# Shaping an antibody Fv against a bacterial oxidoreductase

The target is an oxidoreductase from Pseudomonadota, probably involved in sulfite reduction.

Target sequence, possibly a single domain: MKIIAASAAPASAETENTLQIANDADLAALAASGALQGVQRIELQFPKFTDGRAYSQALLLRRRYQFAGDIRATGDVLIDQLVHMHRSGFSSAVLAEGVDPTAAERQFARFQGFYQGDVLEPRPHFAREAA

Starting heavy (HC) and light (LC) chains, each numbered sequentially: VH: EVQLVESGGGLVQPKGSLKLSCAASGFTFSSYLMNWVRQAPGKGLEWVARILIKLLNYVTYYADSVKDRFTISRDDSQSMLYLQMNNLKTEDTAMYYCVRQRFNYWGQGTSVTVSS VL: DIQMTQSPASLSASVGETVTITCRASGNVYNVVAWFQQKQGKSPQLLVYNTKNLADGVPSRFSGSGSGTQYSLKINSLQPEDFGSYYCQHNYGSSSTFGGGTKLEIK

Folding the sequences together gives this model.
């Protein structure tokens, strides 16, 4: 999943066939209109980090409507949500203002490494001897 | 190149029937929802009907002005779009356009005149 | 069905001017709004879709904006080839509706 700093968001958004979908928009209505077809990026909104509607929208877009393009999280996007966003079908995320993109990338990579297991290092990081 | 070629227009009497066809080429027809749009002489554009793709169960939609009189259908194996028009009225007189999905490709139109 | 009320119905402007055409939807159309140009005797051509995305080959002097029920098409630095008729369209849900059109004429 691509992680984008808040400062980079305007450049990233300006040049693509992008559809912004509100939390209360009916995905079935958008599909019936053809609005989802030929779109390279769909932006889903997190008005608050506790709002779960965009996770369900991403899952529906991937599974029911077979959208293959970029699904991007926008709004109140914090580090702790990135793994859940990735598992829900998001392929990019624009971090909320003030979130450190370097810290976000390190933390996302660490969660992926710990929970997937390391074939070459069977002991988890916390089990490794510091000596 | 994308091409949409309408045919089947003509002169018909009120309460008559007519079937329009649109031959599509230059793209994978089965992957695109399709529309009919009409324009009465000297008037604006009016959306008529839409048919979705197989993934979306070929669901159809109609403008209120044509509901229950017109039937949109498609044959994906032949790359053909159809509009069956029954119980025609003088207000159905228009140029009828075959239109792909995002309205970025329009045919040249076929003319329908409903007159006694 | 959601209706699109387009204004003005006609507009006279000189080359080099900036013009704005507006559409009001009778309900929320969730930015699924397109704009078309039609030359006399020709099929319509898509200019803008999903409120602000330019169609391929459309000059950057065209721009769309809006949200909810209010939408606009702006043409900066009007060129001779921009004269013709313009239509807005919503395409949200089971139906689609075009605005009544704006005829843009050279002053």
């Amino acid at each position: 999943m691509k992680i984008i700093a808040a400062s980079a968001a305007p450049a990233s958004a300006e040049t693509e066939n992008t559809l912004q979908i509100a939390n209360d928009a009916d995905l079935a209505a958008l599909a019936a209109s053809g609005a989802l077809q030929g779109v390279q990026r769909i932006e889903l909104q997190f008005p608050k980090f506790t709002d779960g509607r965009a996770y369900s929208q991403a899952l529906l877009l991937r599974r029911r409507y077979q959208f293959a393009g970029d699904i991007r999280a926008t709004g109140d996007v914090l580090i702790d949500q990135l793994v859940h966003m990735h598992r829900s079908g998001f392929s990019s995320a624009v971090l909320a203002e003030g979130v450190d993109p370097t810290a976000a990338e390190r933390q996302f990579a660490r969660f992926q490494g710990f929970y997937q297991g390391d074939v070459l290092e069977p002991r988890p990081h916390f089990a490794r001897e510091a000596a | 190149e994308v091409q949409l070629v309408e045919s089947g227009g003509g002169l018909v009497q009120p309460k008559g029937s007519l079937k329009l066809s649109c031959a599509a080429s230059g793209f994978t027809f089965s992957s695109y929802l399709m529309n009919w749009v009409r324009q009465a002489p000297g008037k604006g554009l009016e959306w008529v009907a839409r048919i979705l793709i197989k993934l979306l169960n070929y669901v159809t939609y109609y403008a209120d002005s044509v509901k229950d009189r017109f039937t949109i259908s498609r044959d994906d194996s032949q790359s053909m779009l159809y509009l069956q028009m029954n119980n025609l009225k003088t207000e159905d007189t228009a140029m009828y356009y075959c239109v792909r999905q995002r309205f970025n490709y329009w045919g040249q139109g076929t003319s329908v005149t409903v007159s006694s | 069905d959601i209706q699109m009320t387009q204004s003005p119905a006609s507009l006279s402007a000189s080359v080099g001017e900036t013009v704005t055409i507006t559409c009001r939807a009778s309900g929320n159309v969730y930015n699924v709004v397109a704009w078309f140009q039609q030359k006399q005797g020709k099929s319509p051509q898509l200019l803008v879709y999903n409120t602000k995305n330019l169609a391929d080959g459309v000059p950057s002097r065209f721009s769309g904006s809006g949200s909810g029920t209010q939408y606009s098409l702006k043409i900066n630095s009007l060129q001779p080839e921009d004269f013709g008729s313009y239509y807005c369209q919503h395409n949200y849900g089971s139906s689609s509706t075009f605005g009544g059109g704006t005829k843009l004429e050279i002053k």

All structures and binding outcomes here come from computed predictions, not measurements.

## The heavy chain near target residues 31–38 and 64–66

What does HC Arg50→Tyr, in CDR-H2, do to the starting design? Predicted affinity is far lower. The arginine only grazes Ala32 and Ser33 in a target helix, and the tyrosine candidate cannot be placed reliably. A rigid ring may fit poorly where a flexible chain sat. The starting design remains the template, the best so far.

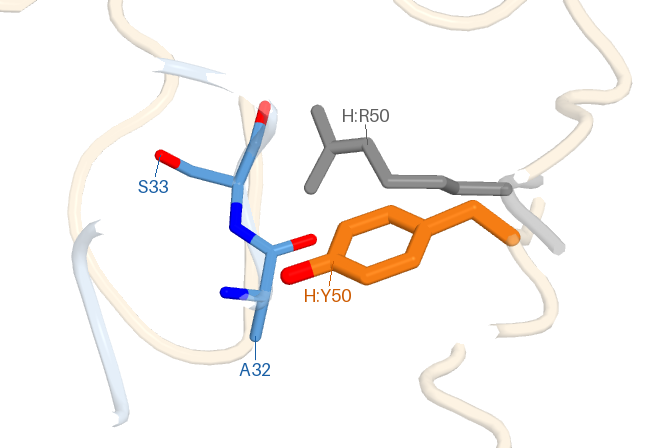
HC Arg50→Tyr by target Ala32 and Ser33, with the old side chain gray, the new one orange and the target blue. These views use one predicted model apiece and draw its polar contacts as dashes; the discussion ignores those that don't recur across predictions.

How does HC Gln101→Thr fare in CDR-H3? Computed binding goes up. Glutamine lay against target Gln37, whereas threonine rests on Gly34, which HC Leu33 leaves for Ala32. The HC Ser31 backbone now hydrogen-bonds to target Gln37, and HC Leu55 reaches Tyr65. A shorter side chain plausibly lets the target loop settle closer. Thr101 joins the template.

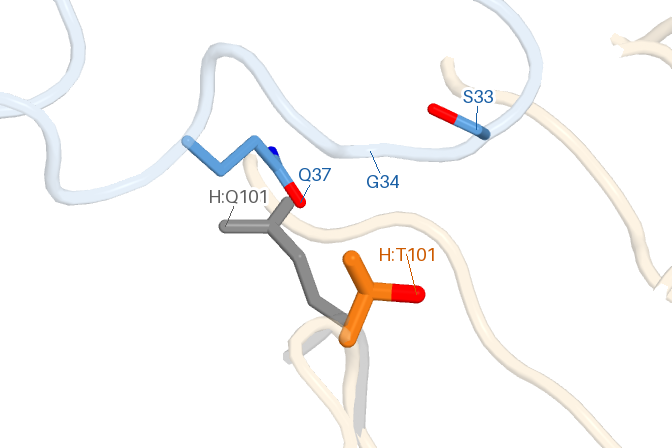
HC Gln101→Thr near target Gly34 and Gln37, with the old binder laid onto the new pose.

What about the next position, with HC Arg102→Tyr? The calculation disfavors it. Arginine touches target Gln37 and hydrogen-bonds to its backbone, while the tyrosine candidate has no dependable pose. The ring may be unable to reproduce that polar contact, and the template keeps arginine.

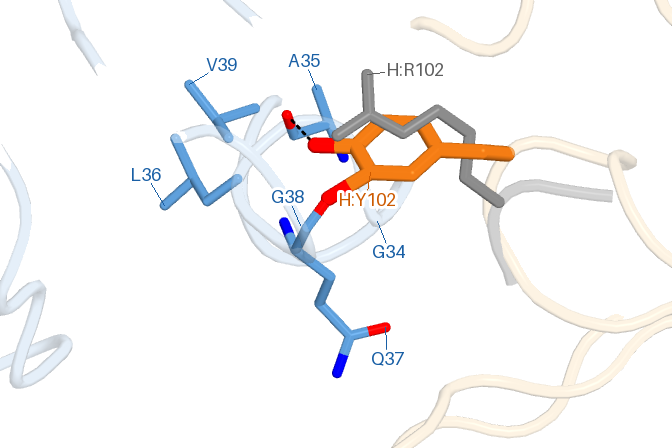
HC Arg102→Tyr beside the target stretch from Gly34 to Val39.

Does HC Leu55→Tyr, in CDR-H2, make a difference? Predicted affinity is about the same. Leucine's packing against target Tyr65 and Gln66 gives way to a hydrogen bond with the Arg64 backbone. Elsewhere, HC Arg102 gains a bond to the target's Gly38 backbone, but HC Arg50 loses one to Ala32, among other shifts. The exchanges seem to cancel, and leucine stays.

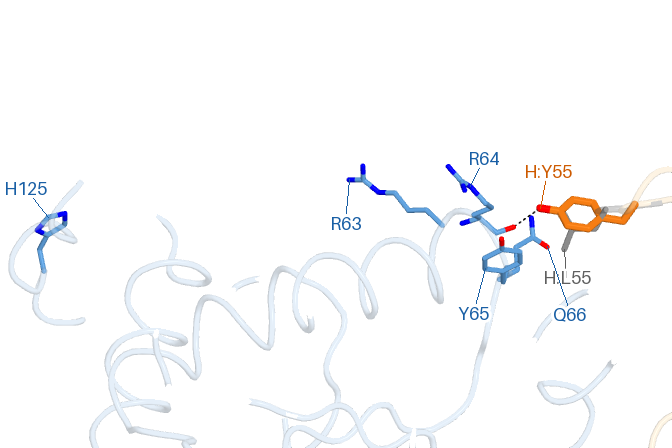
HC Leu55→Tyr near target Arg64, Tyr65 and Gln66.

What follows from HC Leu52→Ala in the same loop? It brings a predicted gain. Leucine leaned on target Ala32, and alanine makes no lasting contact. However, HC Leu33 moves from target Ala32 to Gly34 and Gln37, and HC Arg50 settles against Ser33. Removing bulk apparently lets the neighbors fit better, and Ala52 is carried forward.

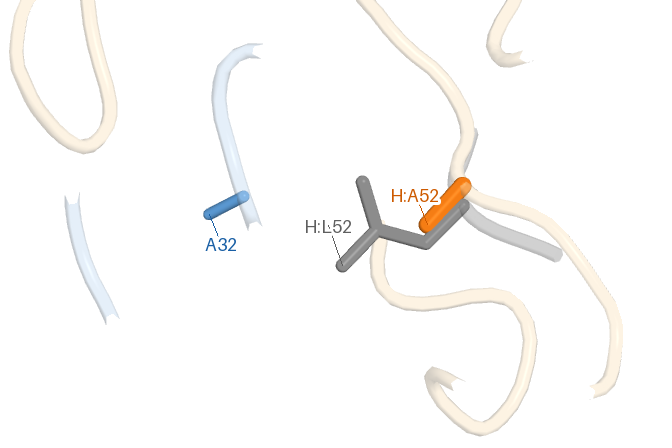
HC Leu52→Ala opposite target Ala32.

## Around the target's 29–33 helix and its neighboring segments

How does the template respond to LC Tyr92→Val in CDR-L3? Computed binding goes down sharply. Tyrosine covers target Ala29 and Leu30 and hydrogen-bonds to the Asp26 backbone. Valine has neither the reach nor the hydroxyl, which probably explains why no reliable pose emerges. Tyrosine is retained.

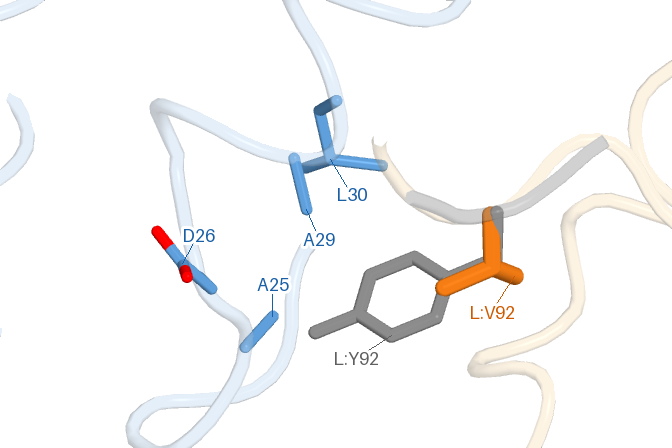
LC Tyr92→Val near target Asp26, Ala29 and Leu30, with the candidate laid onto the template's pose.

What happens with HC Arg102→Pro in CDR-H3? Predicted affinity is lower. In this template, arginine bonds to the backbone of target Gln37 and Gly38 and lies against Gly38. Proline, which cannot donate a hydrogen bond, only packs against Gln37, and LC Tyr30 also loses its bond to target Asp24. Little seems to compensate here, so the candidate is set aside.

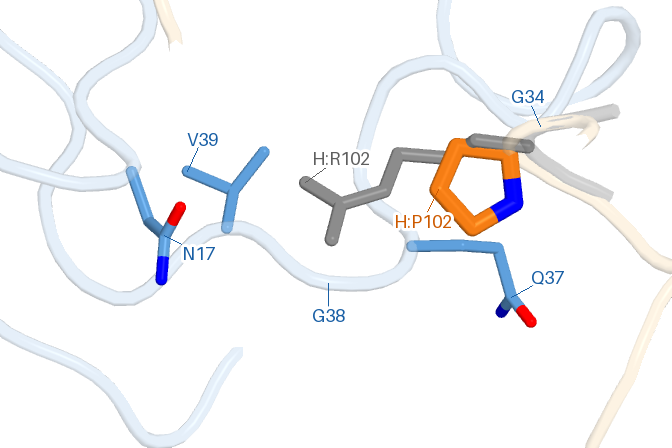
HC Arg102→Pro near target Gln37 and Gly38.

Does LC Asn53→Asp, in CDR-L2, shift the outcome? Computed binding is essentially unchanged. Asparagine bonds to the backbone of Thr18 in a target strand, while aspartate merely brushes Ala13 and Thr18. HC Arg102 trades target Gly38 for Ala35, LC Asn50 leaves Leu19, and LC Asn91 gains packing on Ser33. The Thr18 bond appears dispensable, though the template keeps asparagine.

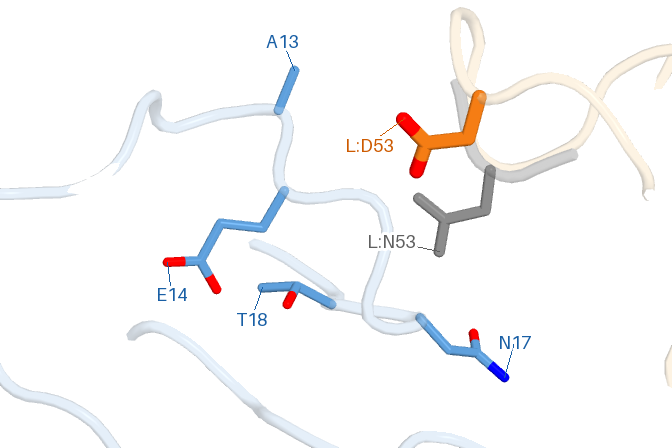
LC Asn53→Asp near target Ala13 and Thr18.

How is HC Leu33→Met received in CDR-H1? The result is a predicted loss. Leucine sits against target Gly34 and Gln37, with its own backbone bonded to Gln37. Methionine touches Ala32 and Gly34 but gives up Gln37. Branched leucine may hold this spot better than a more flexible chain, and it stays.

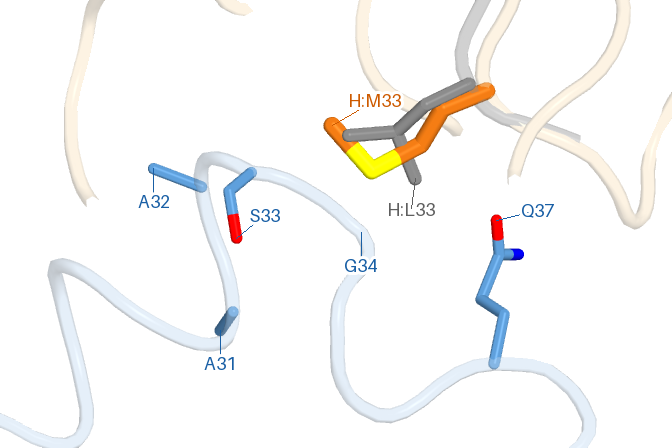
HC Leu33→Met near target Ala32, Gly34 and Gln37.

What does HC Arg50→Leu do in CDR-H2? Computed binding goes down. Arginine now bonds to the target's Ala32 backbone and packs against Ser33. Leucine preserves the packing but cannot form the bond, and the backbone link between LC Gly93 and target Ala29 disappears too. Together with the tyrosine result, this suggests a need for a long, flexible donor, so Arg50 remains.

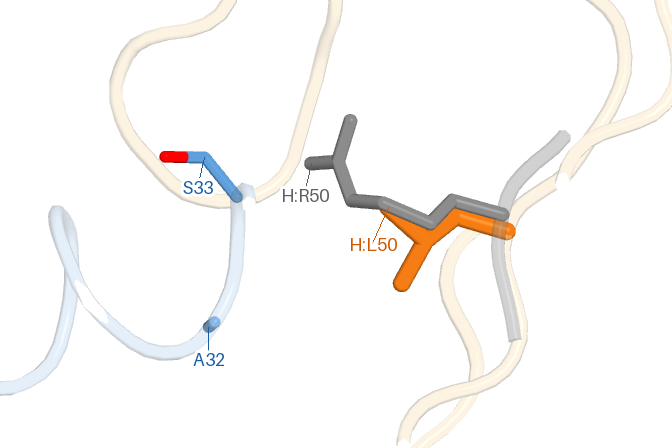
HC Arg50→Leu by target Ala32 and Ser33.

What if HC Leu56→Trp in CDR-H2 is paired with LC Tyr92→Arg in CDR-L3? The calculation strongly disfavors the pair. Leu56 had nestled against target Ala31 and Tyr65, and Tyr92 had engaged Asp26, Ala29 and Leu30. The candidate cannot be positioned with confidence, and this comparison cannot divide the blame. Neither mutation is kept.

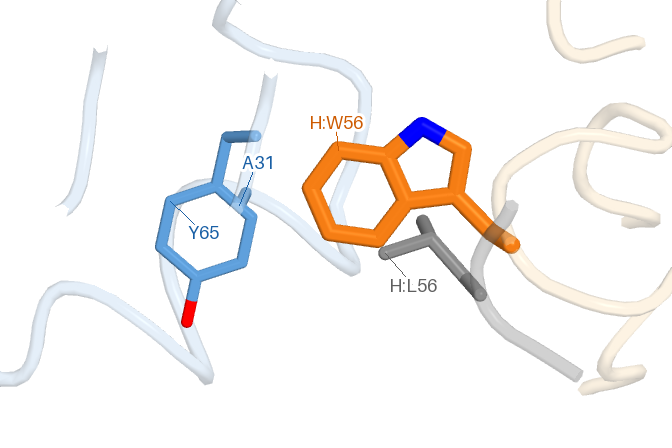
HC Leu56→Trp near target Ala31 and Tyr65.

## The target loops at 22–26 and 34–38

Where does LC Tyr30→Lys, in CDR-L1, lead? To a large predicted loss, with no trustworthy pose. Tyrosine lies across target Ala22, Asp24 and Ala25 and hydrogen-bonds to Asp24. Lysine could in principle pair with that aspartate, but the ring's broad surface seems to matter more than opposite charge. The template is unchanged.

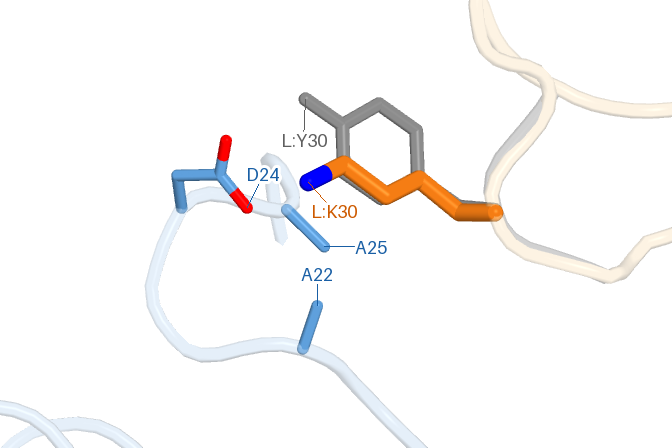
LC Tyr30→Lys near target Ala22, Asp24 and Ala25, with the candidate laid onto the template's pose.

What comes of HC Tyr32→Trp in CDR-H1? Predicted affinity is higher. Tyrosine hardly reached target Gln37, whereas tryptophan lies against both Gln37 and Gly38. Glycine leaves the backbone exposed, which may suit a wide, flat ring. Although HC Arg102 loses its bond to the target's Gln37 backbone, Trp32 enters the template.

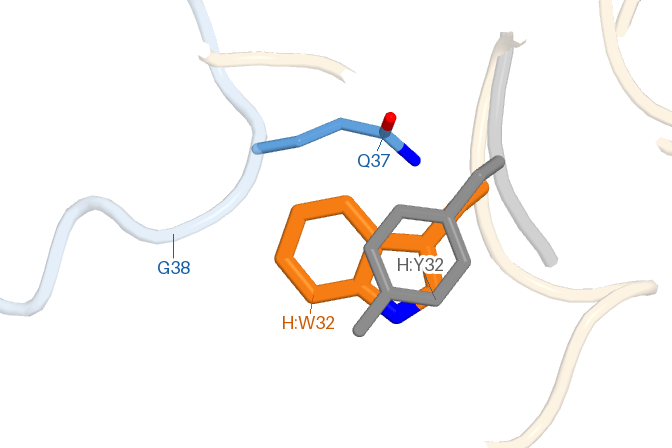
HC Tyr32→Trp beside target Gln37 and Gly38.

## CDR-H2 and the third loops of both chains

How do HC Arg50→Val and HC Thr101→Asp fare together? Computed binding drops steeply, and the pose becomes uncertain. Valine cannot replace arginine's bond to the target's Ala32 backbone, and aspartate brings a charge to where threonine rested on Gly34. Either could be costly, but neither is tested alone. Both are discarded.

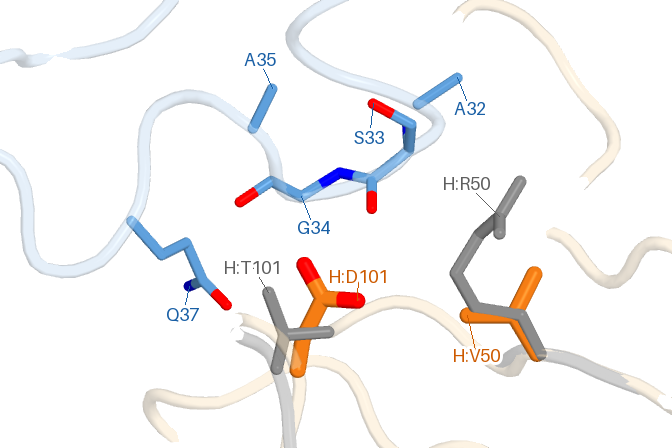
HC Arg50→Val and Thr101→Asp near target Ala32, Ser33 and Gly34, with the candidate laid onto the template's pose.

And HC Arg102→Pro combined with LC Asn91→Gln in CDR-L3? The pair is favored by the calculation. Arginine had packed against target Gly38, while proline only skims Gly34 and Gln37. Gln91 keeps the bond from its own backbone to target Ser33 but drops asparagine's other contacts there. LC Gly93 gains a backbone link to target Ser33, and HC Leu33 leaves Gly34.

These contacts do not fully explain the gain. Proline alone was disfavored before Trp32 arrived, when arginine still bonded to the target loop, so it may now cost less. Gln91 is never tested alone, and neither mutation can claim the credit. Both join the template.

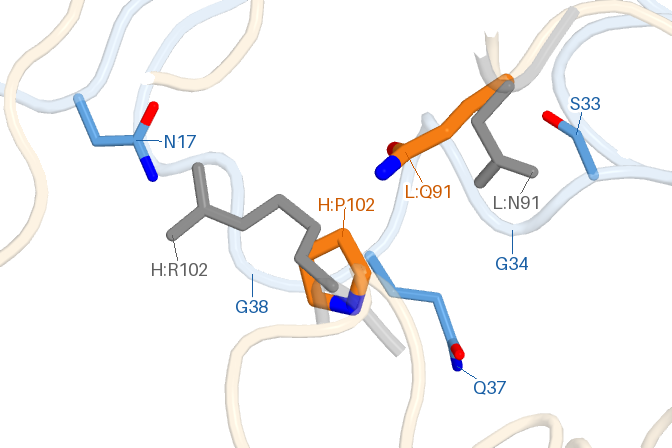
HC Arg102→Pro and LC Asn91→Gln near target Ser33, Gly34, Gln37 and Gly38.

What does LC Tyr92→Arg do by itself? Predicted affinity is much lower, and no reliable pose is found. Arginine is long and can donate hydrogen bonds, yet it evidently cannot stand in for tyrosine at target Asp26, Ala29 and Leu30. As with valine, the missing ring and hydroxyl are the likely cause. This mutation could also account for the earlier paired loss, leaving HC Trp56 unjudged. Tyr92 stays.

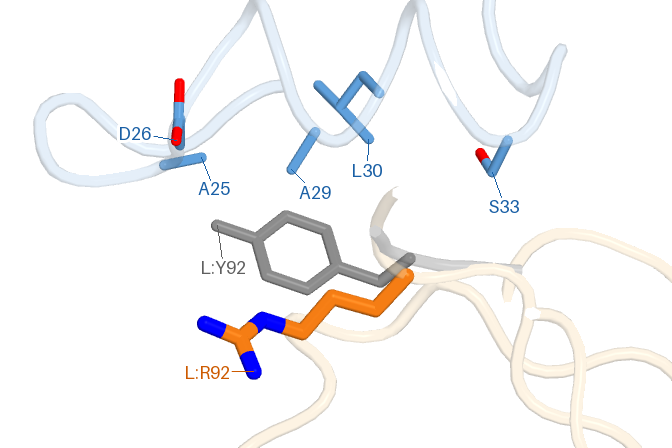
LC Tyr92→Arg near target Asp26, Ala29 and Leu30, with the candidate laid onto the template's pose.

## What the target asks of a binder

The best design carries HC Tyr32→Trp, Leu52→Ala, Gln101→Thr and Arg102→Pro, plus LC Asn91→Gln. Its modelled interface is confident, and its predicted affinity is far higher than at the start.

Its sequences are: VH: EVQLVESGGGLVQPKGSLKLSCAASGFTFSSWLMNWVRQAPGKGLEWVARIAIKLLNYVTYYADSVKDRFTISRDDSQSMLYLQMNNLKTEDTAMYYCVRTPFNYWGQGTSVTVSS VL: DIQMTQSPASLSASVGETVTITCRASGNVYNVVAWFQQKQGKSPQLLVYNTKNLADGVPSRFSGSGSGTQYSLKINSLQPEDFGSYYCQHQYGSSSTFGGGTKLEIK

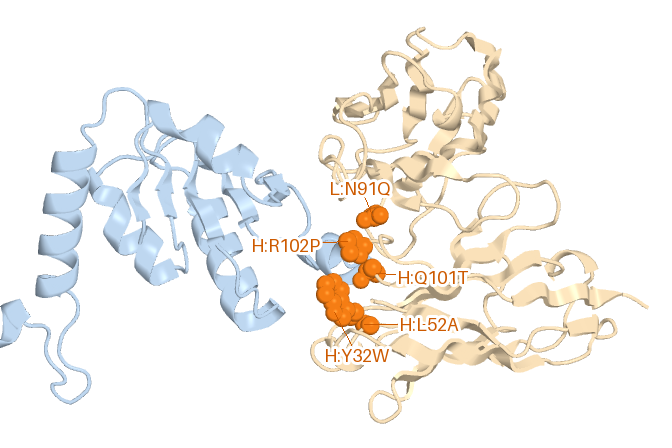
The final complex, with the target pale blue, the binder pale orange and side chains that differ from the start as orange spheres.

The predictions favor tyrosines at LC 30 and 92, each combining packing with a hydrogen bond along target residues 22–30. At target Ala32 and Ser33, they favor the long donor HC Arg50 with a small residue at HC 52, while the backbones of LC Gln91 and Gly93 bond to the same helix.

At the target's 34–38 loop, the preference is for a broad ring at HC 32, leucine at HC 33 and compact threonine at HC 101, which in the final model also bonds to Gln37. Proline at HC 102 is favored only in the company of HC Trp32 and LC Gln91. HC 55 and LC 53 each tolerate the alternative tried.

The predictions argue against replacing either key tyrosine with a small or positively charged residue, putting aromatic or aliphatic side chains at HC 50, or using methionine at HC 33 or tyrosine at HC 102.